Target, a Cyanovirin-N domain-containing protein from sordariomyceta: MHFNFPVVLTTLALATAATADRLIVNHYGFLSGNTYTGTFVTKYDSYIIGNVDGCHTNPGVPALNRLCMDFGKRRGHFTFNGQGKRCLKETSNDFAHCSDDFAWATCSKLYYDEVKCTW

Starting nanobody, numbered sequentially along the chain: QVQLVESGGGLVQAGGSLRLSCAASGSTLPFLAMGWYRQAPGKQREVVATSFIGGVTNYADSVKGRFTISRDNDKNTVDLQMNNLKPEDTADYYCRAKDFDDFSDGLSYWGQGTQVTVSS

Predicted complex (target, then binder):
């Protein structure tokens, strides 16, 4: 049993796996730096955020107050209004083919799944 | 509807400077990338400089050290400061904005172009 909701109080059992949120990240690796863009996925819909490197307040997902990503540590956390901190961990890092506009970059699709916070 | 409007082109003497500006309207999010391309008569269009969301910039080798791209996400503008211009920089210059996409060739928006002519 364990938790949580936009108006939530979540009563949780194994529902955490079925209701877990996820961040899907496009990583563009350049010699001069990295760009990370993201799509936040809930059970209701998917929301394009844009830049997800670092911390963002009100990143354009309904009721999502804060999203912080640390791609160097392959983890992150987020908070919906009225809820406690929820955590993300990288679960896959898949090579992708860049579009022709980014042929000089490396491209990867990163999947960040919700996990119990340990940080 | 996204629209891009370039300005700042013109005729300049070799060694001179110009600043190109591009304003985007009709978008609620910053673009993944905004940048400048150019096409000289009889040549293929080439990338000049690109500014990516998050602050990464790229330049063509032929313009490094002379051109500077800058981006203002609040105004949805991208500028190209062009210094020490050479006759070889003569071309039509096009602003481009690329929306977020899943690594596929997604929506790109192009301006109408602005002519730069560098006389010797």
């Amino acid at each position: 049993m364990h938790f949580n909701f936009p108006v939530v109080l979540t009563t949780l059992a194994l529902a955490t796996a079925a209701t877990a949120d996820r961040l899907i990240v496009n990583h563009y690796g350049f010699l001069s730096g990295n760009t990370y863009t993201g799509t936040f996925v809930t059970k209701y819909d998917s929301y394009i955020i844009g830049n997800v490197d670092g911390c963002h307040t009100n990143p354009g997902v309904p009721a999502l107050n804060r999203l912080c990503m640390d791609f160097g540590k392959r983890r992150g956390h987020f908070t919906f209004n009225g809820q406690g901190k929820r955590c993300l961990k990288e679960t896959s890092n898949d090579f992708a083919h860049c579009s022709d506009d980014f042929a000089w970059a490396t491209c990867s699709k990163l999947y960040y799944d919700e996990v119990k916070c340990t940080w | 509807q996204v629209q891009l409007v370039e300005s700042g082109g013109g005729l300049v003497q070799a060694g001179g400077s110009l600043r190109l500006s591009c304003a985007a309207s009709g978008s609620t999010l910053p673009f993944l990338a905004m940048g400048w391309y150019r096409q000289a008569p009889g040549k293929q269009r080439e990338v000049v400089a690109t500014s990516f969301i998050g602050g990464v910039t790229n330049y063509a080798d032929s313009v490094k050290g002379r051109f500077t791209i800058s981006r203002d996400n609040d105004k949805n503008t991208v500028d190209l400061q062009m210094n020490n211009l050479k006759p070889e920089d003569t071309a039509d210059y096009y602003c481009r904005a690329k929306d977020f996409d899943d690594f596929s060739d997604g929506l790109s928006y192009w301006g109408q172009g602005t002519q730069v002519t560098v006389s010797s």

All structures and outcomes here are computational predictions, untested by experiment.

Trial 1 made the mutations I53Y/R96S in the starting nanobody. Ile53, in CDR2, lay against target Asn51 and formed a backbone hydrogen bond to target Thr35, while Arg96, in CDR3, formed a salt bridge with target Asp101. The variant ranked worse. It could not be placed reliably on the target, and either the bulkier ring or the lost positive charge may have been responsible.

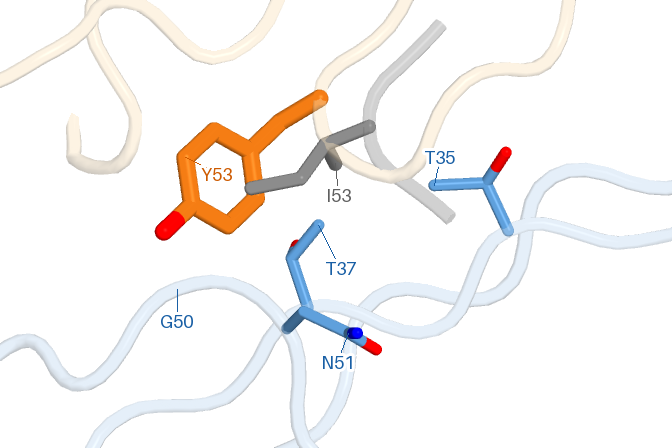
I53Y near target Thr35, Thr37, Gly50 and Asn51, with the old side chain gray, the new one orange and target residues blue. In every panel, a dashed line is a polar contact in that particular model; the text goes by what most predictions agree on, which may be fewer bonds.

Trial 2 introduced F103P in CDR3, where the phenyl ring had nestled among target Asn26, Tyr28, Ala96, Cys107, Ser108 and Lys109. The mutation was predicted to be deleterious. No dependable binding mode emerged, plausibly because proline cannot cover that broad patch and also restricts the backbone.

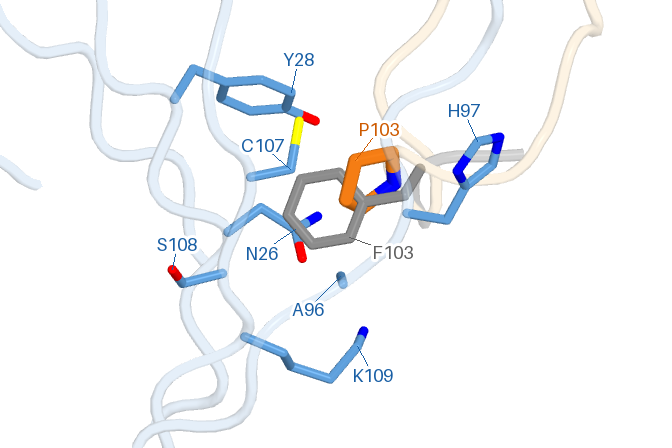
F103P with target Asn26, Tyr28, Ala96, Cys107 and Lys109.

In trial 3, L32N replaced a CDR1 leucine that touched target Tyr28 and Phe102. The modelled interface deteriorated sharply, leaving the nanobody's position uncertain. Asparagine is close to leucine in size, but its polar amide is probably a poor partner for these aromatic rings.

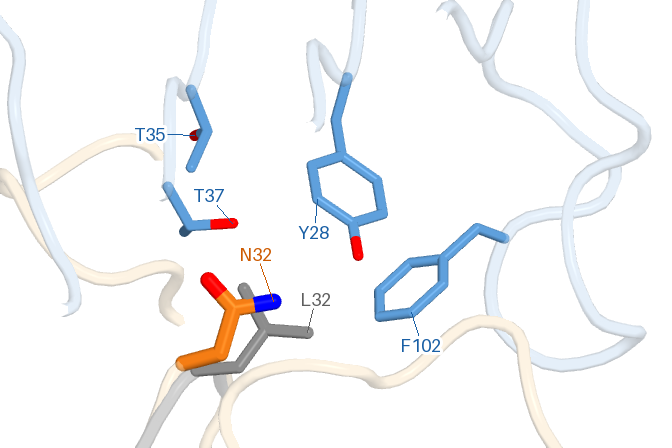
L32N, overlaid on the earlier pose, near target Tyr28 and Phe102.

Trial 4, D102Q, changed the CDR3 aspartate that formed a salt bridge with target Lys109. This design ranked far worse and had no well-defined pose. Glutamine can hydrogen-bond but carries no charge, which suggests that the ion pair mattered.

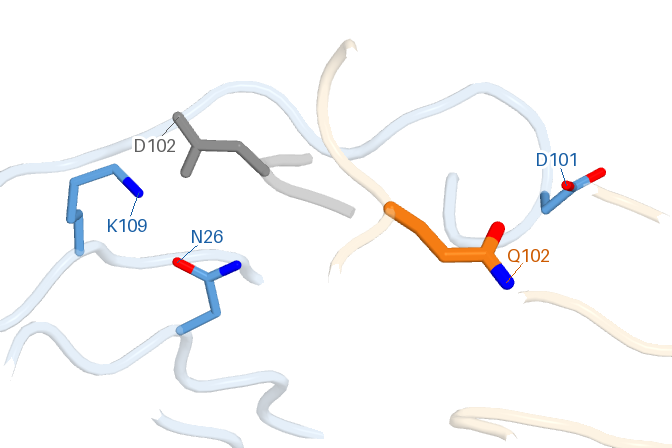
D102Q, overlaid on the earlier pose, near target Asn26 and Lys109.

Trial 5 put an aromatic residue, D102Y, in place of the same partner of target Lys109. It underperformed in silico, again without a trustworthy placement. The missing negative charge was a likely cause, as with glutamine.

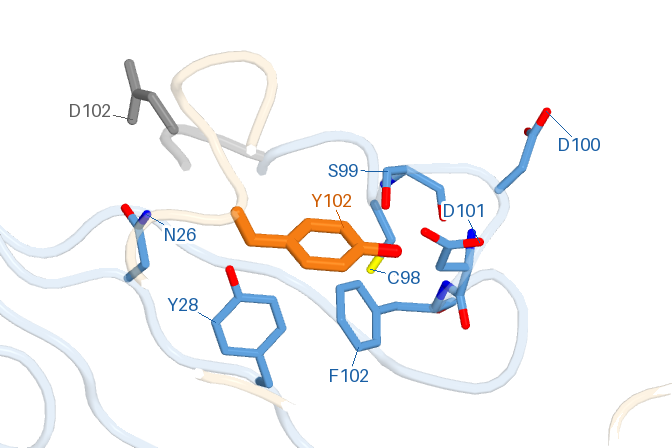
D102Y, overlaid on the earlier pose, near target Asn26, Tyr28 and Asp101.

Trial 6 tested D101Y at the neighboring CDR3 position, which made a backbone hydrogen bond to target Asn26. The change was predicted to destabilize the complex, and the binding geometry was unresolved. A backbone bond can in principle survive substitution, so the large ring may instead have disturbed the loop's fit.

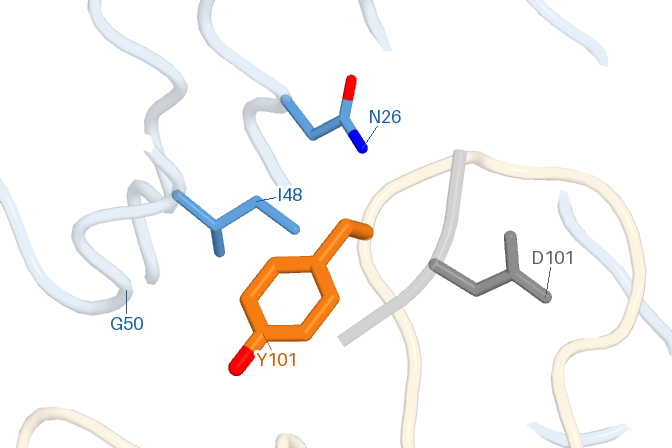
D101Y with target Asn26, Ile48 and Gly50.

In trial 7, D105L removed a CDR3 negative charge that sat close to the like charges of target Asp100 and Asp101. The variant ranked worse. Leu105 made no consistent contact with the target. Nanobody Tyr37 gained a hydrogen bond to target Asp101, but nanobody Lys98 lost its salt bridge to that residue, and nanobody Leu32 lost contact with target Phe102. Any relief from repulsion was apparently outweighed by this rearrangement.

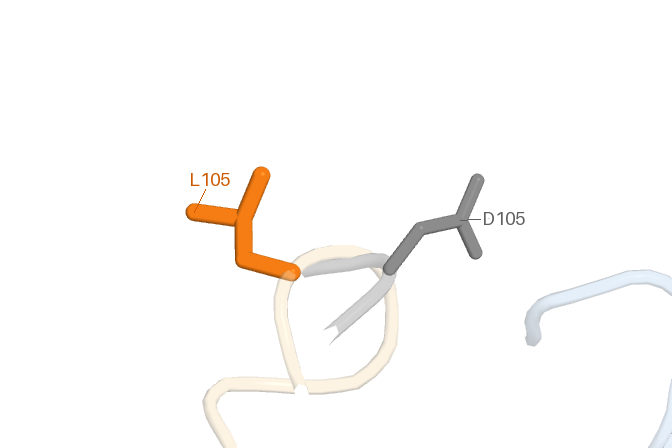
D105L, with the earlier nanobody overlaid on the new pose and no target residue close enough to draw.

Trial 8 combined F52M/S104D. Phe52, in CDR2, rested against target Phe30, Phe102 and Trp104, whereas Ser104, in CDR3, only grazed target Ser99. The modelled interface improved, and this design became the current lead. Met52 kept target Phe30 and Phe102 and exchanged Trp104 for Thr35, while the new Asp104 had no lasting target contact. Nanobody Val56 gained contact with target Ser32, and nanobody Ile53 lost its backbone bond to target Thr35. Flexible methionine may adapt well to this aromatic surface, but the two mutations' contributions could not be separated.

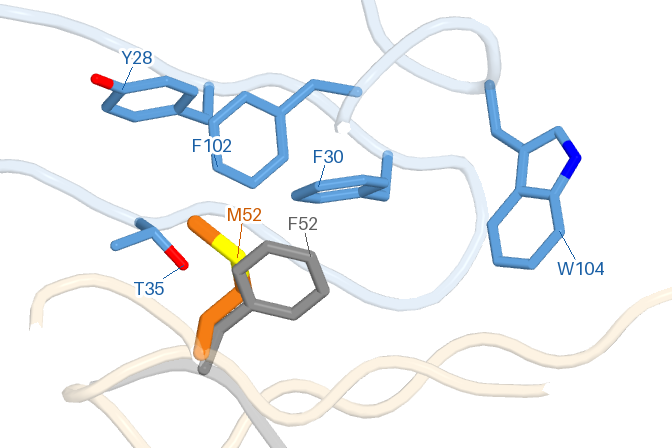
F52M among target Tyr28, Phe30, Thr35, Phe102 and Trp104.

Trial 9 added P30R/F100L to the current lead. Pro30, in CDR1, had no regular target contact, and Phe100, in CDR3, lay over target Thr37 and Gly50. The pair was predicted to be strongly deleterious, and no reliable pose was found. Losing proline could have loosened CDR1, or leucine could have covered the surface less well than a flat ring.

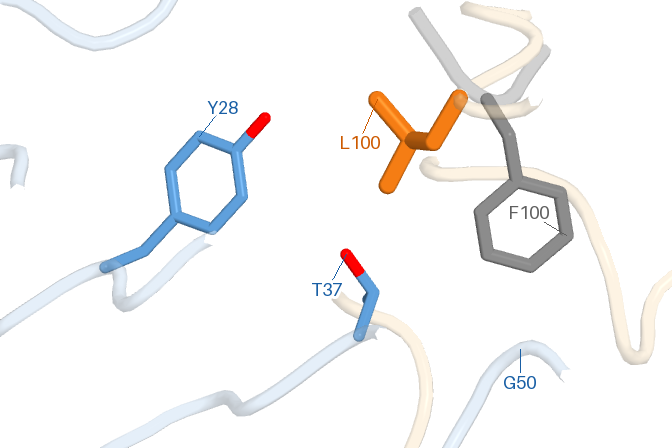
F100L with target Tyr28, Thr37 and Gly50.

Trial 10, L32S, returned to the leucine that met target Tyr28 and Phe102. It ranked worse than the current lead. Ser32 only brushed target Tyr28 and Thr37 and no longer reached Phe102, consistent with a need for more nonpolar bulk.

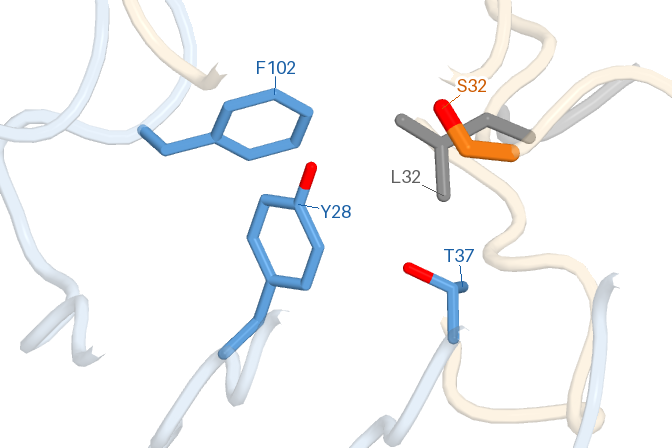
L32S with target Tyr28, Thr37 and Phe102.

In trial 11, L32F offered a larger hydrophobic side chain to those same target rings, Tyr28 and Phe102. The variant underperformed badly in silico and could not be positioned with confidence. Taken with asparagine and serine, this suggested a site that selects for leucine's size and shape as well as its nonpolar character.

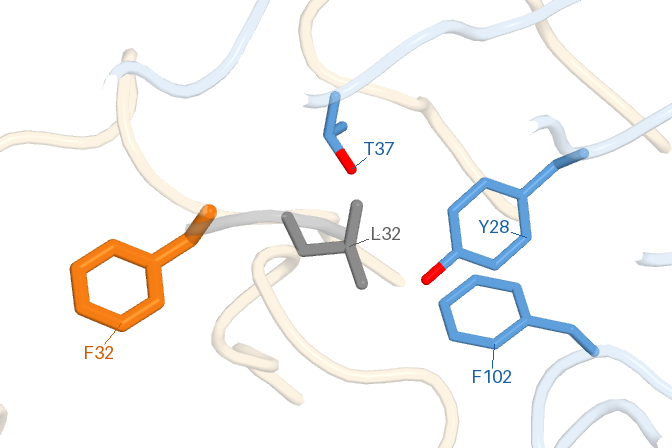
L32F with target Tyr28, Thr37 and Phe102.

Trial 12 made S108G at a CDR3 serine with no persistent target contact. The mutation was predicted to be beneficial and was carried into the current lead. Gly108 also stayed clear of the target, but nanobody Asp105 gained contact with target Ser99 and a hydrogen bond to the backbone of target Asp100. Glycine's backbone freedom may have let the loop settle closer.

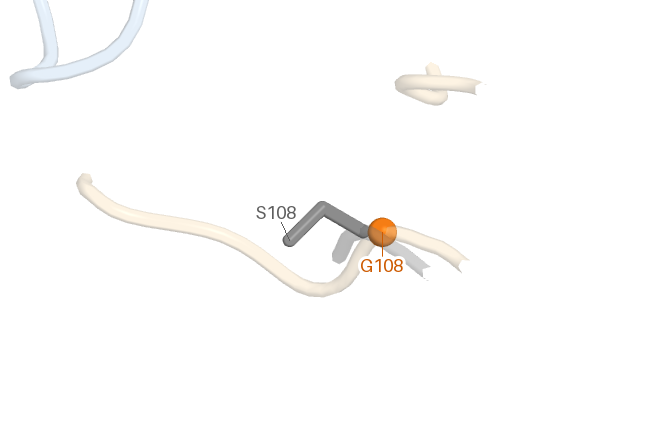
S108G, with no target residue close enough to draw.

Trial 13, F100S, replaced the CDR3 ring that in the current lead covered target Thr37, Ile48 and Gly50. The modelled interface deteriorated. Ser100 held none of these contacts, presumably being too short and polar to cover the patch.

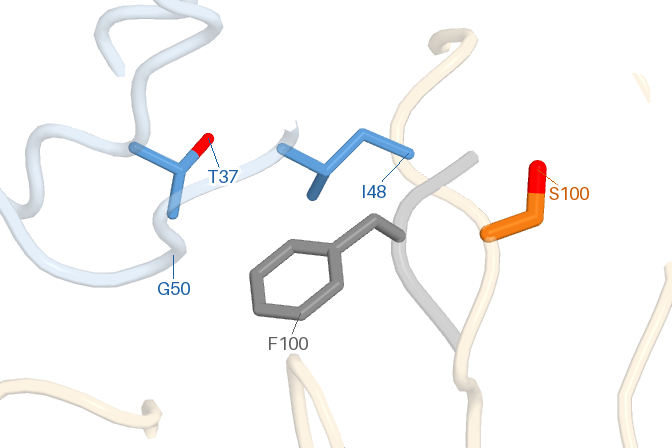
F100S with target Thr37, Ile48 and Gly50.

Trial 14 repeated D102Y, now on the current lead, where the aspartate still paired with target Lys109. The design ranked worse. Tyr102 lay against target Thr39 instead, and nanobody Asp105 lost its contacts with target Ser99 and Asp100. The new packing apparently did not make up for the salt bridge and the shift along the loop.

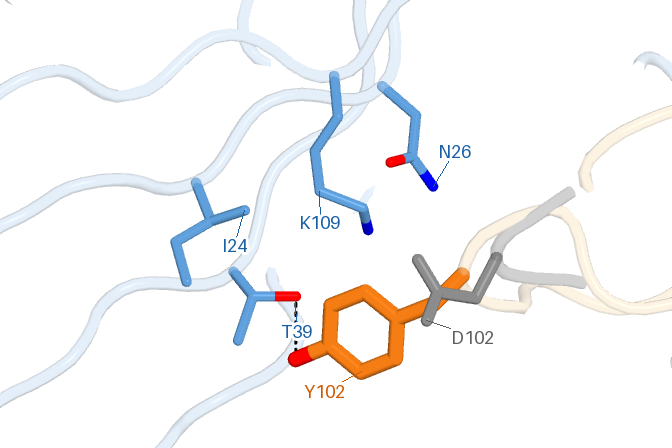
D102Y with target Ile24, Asn26, Thr39 and Lys109.

Trial 15 paired M52F/D101N. In the current lead, Met52 touched target Tyr28, Phe30, Thr35 and Phe102, and nanobody Asp101 hydrogen-bonded to target Tyr28. Together the mutations were predicted to destabilize the complex severely, and the pose was uncertain. The restored ring may have fitted less well, or neutral asparagine may have been a weaker hydrogen-bond acceptor.

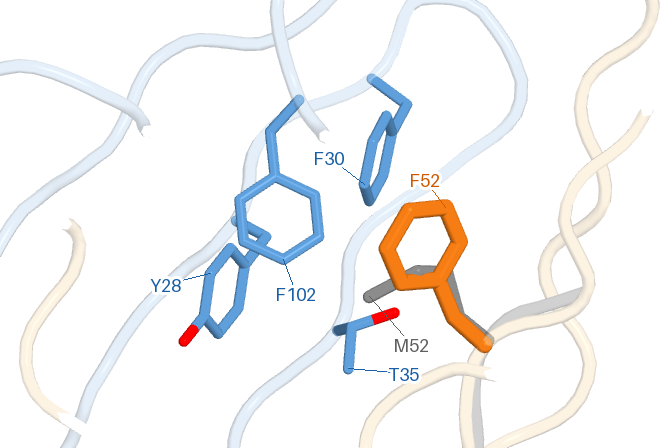
M52F from trial 15, with target Tyr28, Phe30, Thr35 and Phe102.

Trial 16 placed proline, D102P, at the position that formed the salt bridge with target Lys109. This variant underperformed in silico. Pro102 touched target Ile48, while the adjacent nanobody Phe103 lost target Asn26, Tyr28 and Ala96. Besides removing the charge, as every substitution here had, proline probably bent the loop and displaced that ring.

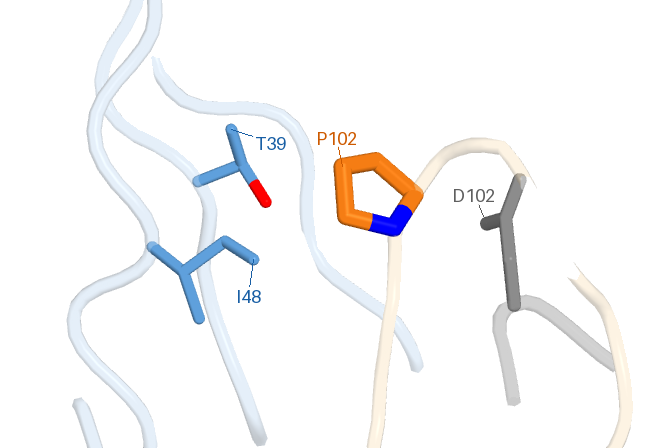
D102P near target Thr39 and Ile48, with the earlier nanobody overlaid on the new pose.

Trial 17 combined M52F/F100L, changing the methionine against target Tyr28, Phe30, Thr35 and Phe102 and the ring over target Thr37, Ile48 and Gly50. It ranked far worse. Leu100 kept the same partners, but Phe52 retained only target Phe30 and Phe102. Nanobody Leu29 and Tyr37 gained contacts with target Ile48 and Asp101, respectively. Meanwhile nanobody Val56 and Asn58 lost target Ser32, and Asn58 also lost target Trp104. The losses clustered in CDR2, hinting at a shift around position 52, though neither mutation was tested alone.

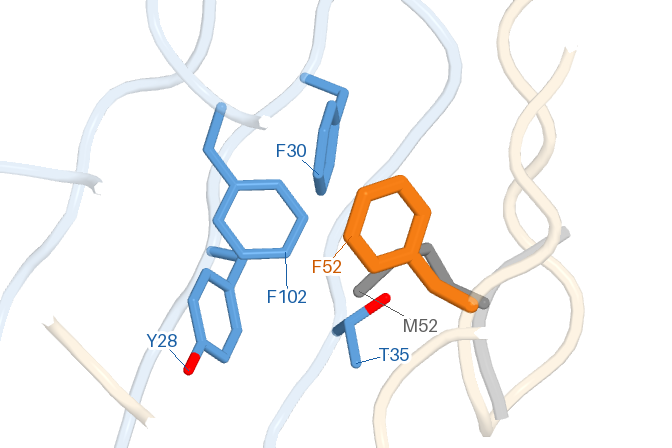
M52F from trial 17, with target Tyr28, Phe30, Thr35 and Phe102.

In trial 18, D104V replaced the CDR3 aspartate introduced earlier, which made only glancing contact with target Ser99. The change was predicted to stabilize the complex and joined the current lead. Val104 likewise just skimmed target Ser99. Nanobody Asp102 gained a hydrogen bond to target Asn26, while nanobody Asp105 lost contact with target Ser99. The benefit was probably indirect, through loop shape or less negative charge near target Asp100 and Asp101.

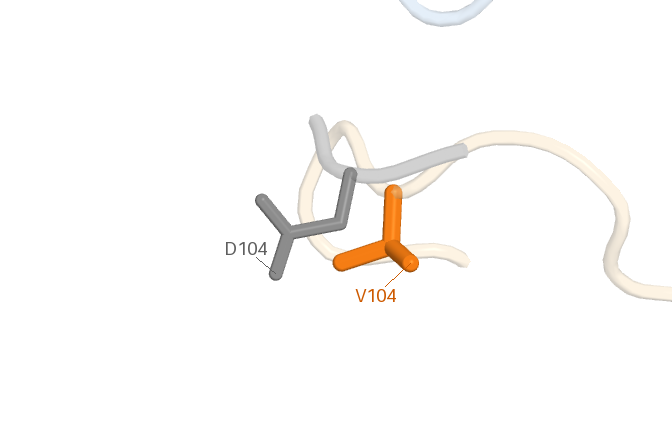
D104V, with no target residue close enough to draw.

Trial 19 introduced L107D at a CDR3 leucine in marginal contact with target Asp101. The modelled interface deteriorated greatly. Asp107 found no steady partner. Nanobody Tyr37 gained contact with target Asp101, but nanobody Ile53, Val56 and Lys98 lost their packing against target Asn51, Ser32 and Asp101, respectively. Repulsion from the target's acidic loop, or lost hydrophobic support for CDR3, may have shifted the nanobody.

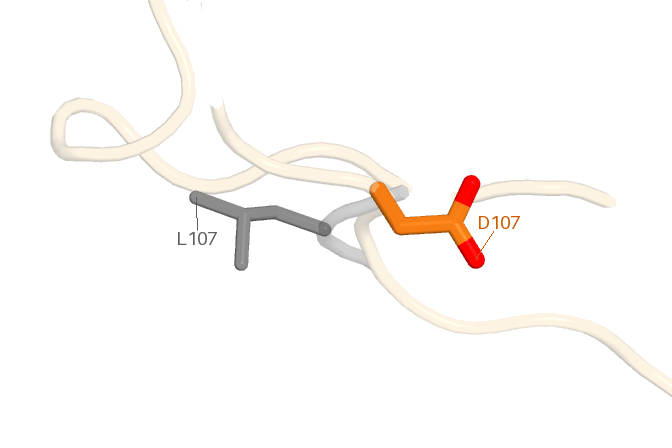
L107D, with no target residue close enough to draw.

The best design came from trial 18 and carried F52M/S104V/S108G relative to the start. It ranked far better than the starting nanobody, and its interface was predicted with confidence.

Final sequence: QVQLVESGGGLVQAGGSLRLSCAASGSTLPFLAMGWYRQAPGKQREVVATSMIGGVTNYADSVKGRFTISRDNDKNTVDLQMNNLKPEDTADYYCRAKDFDDFVDGLGYWGQGTQVTVSS

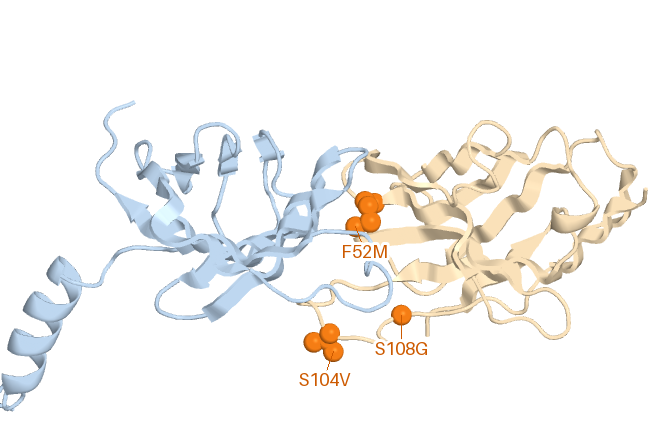
The final complex, with the target pale blue, the nanobody pale orange and the side chains that differ from the start as orange spheres.

For this target, the predictions favored well-fitted hydrophobic side chains on its aromatic face. Nanobody position 32 suited leucine against target Tyr28 and Phe102. Phenylalanine suited position 100, over target Thr37 and Gly50, and position 103, between target Tyr28 and Lys109. Methionine at 52, against target Phe30, Thr35 and Phe102, was present in every improved design, although its effect was never isolated. Beside it, nanobody Val56, Thr57 and Asn58 engaged the region around target Ser32.

The favored polar contacts were nanobody Asp102 with target Lys109 and Asn26, nanobody Asp101 with target Tyr28 and Ser99, and nanobody Arg96 and Lys98 with target Asp101. Aspartate at 105 was preferred to leucine despite the nearby like charge, and in the final model it hydrogen-bonded to the backbone of target Asp100. At the edge of the interface, valine at 104 and glycine at 108 were predicted to help with little or no direct contact. The models disfavored polar or bulkier residues at 32, serine at 100, tyrosine at 101, loss of the charge at 102, proline at 102 or 103, and aspartate at 104 or 107 near the target's acidic loop.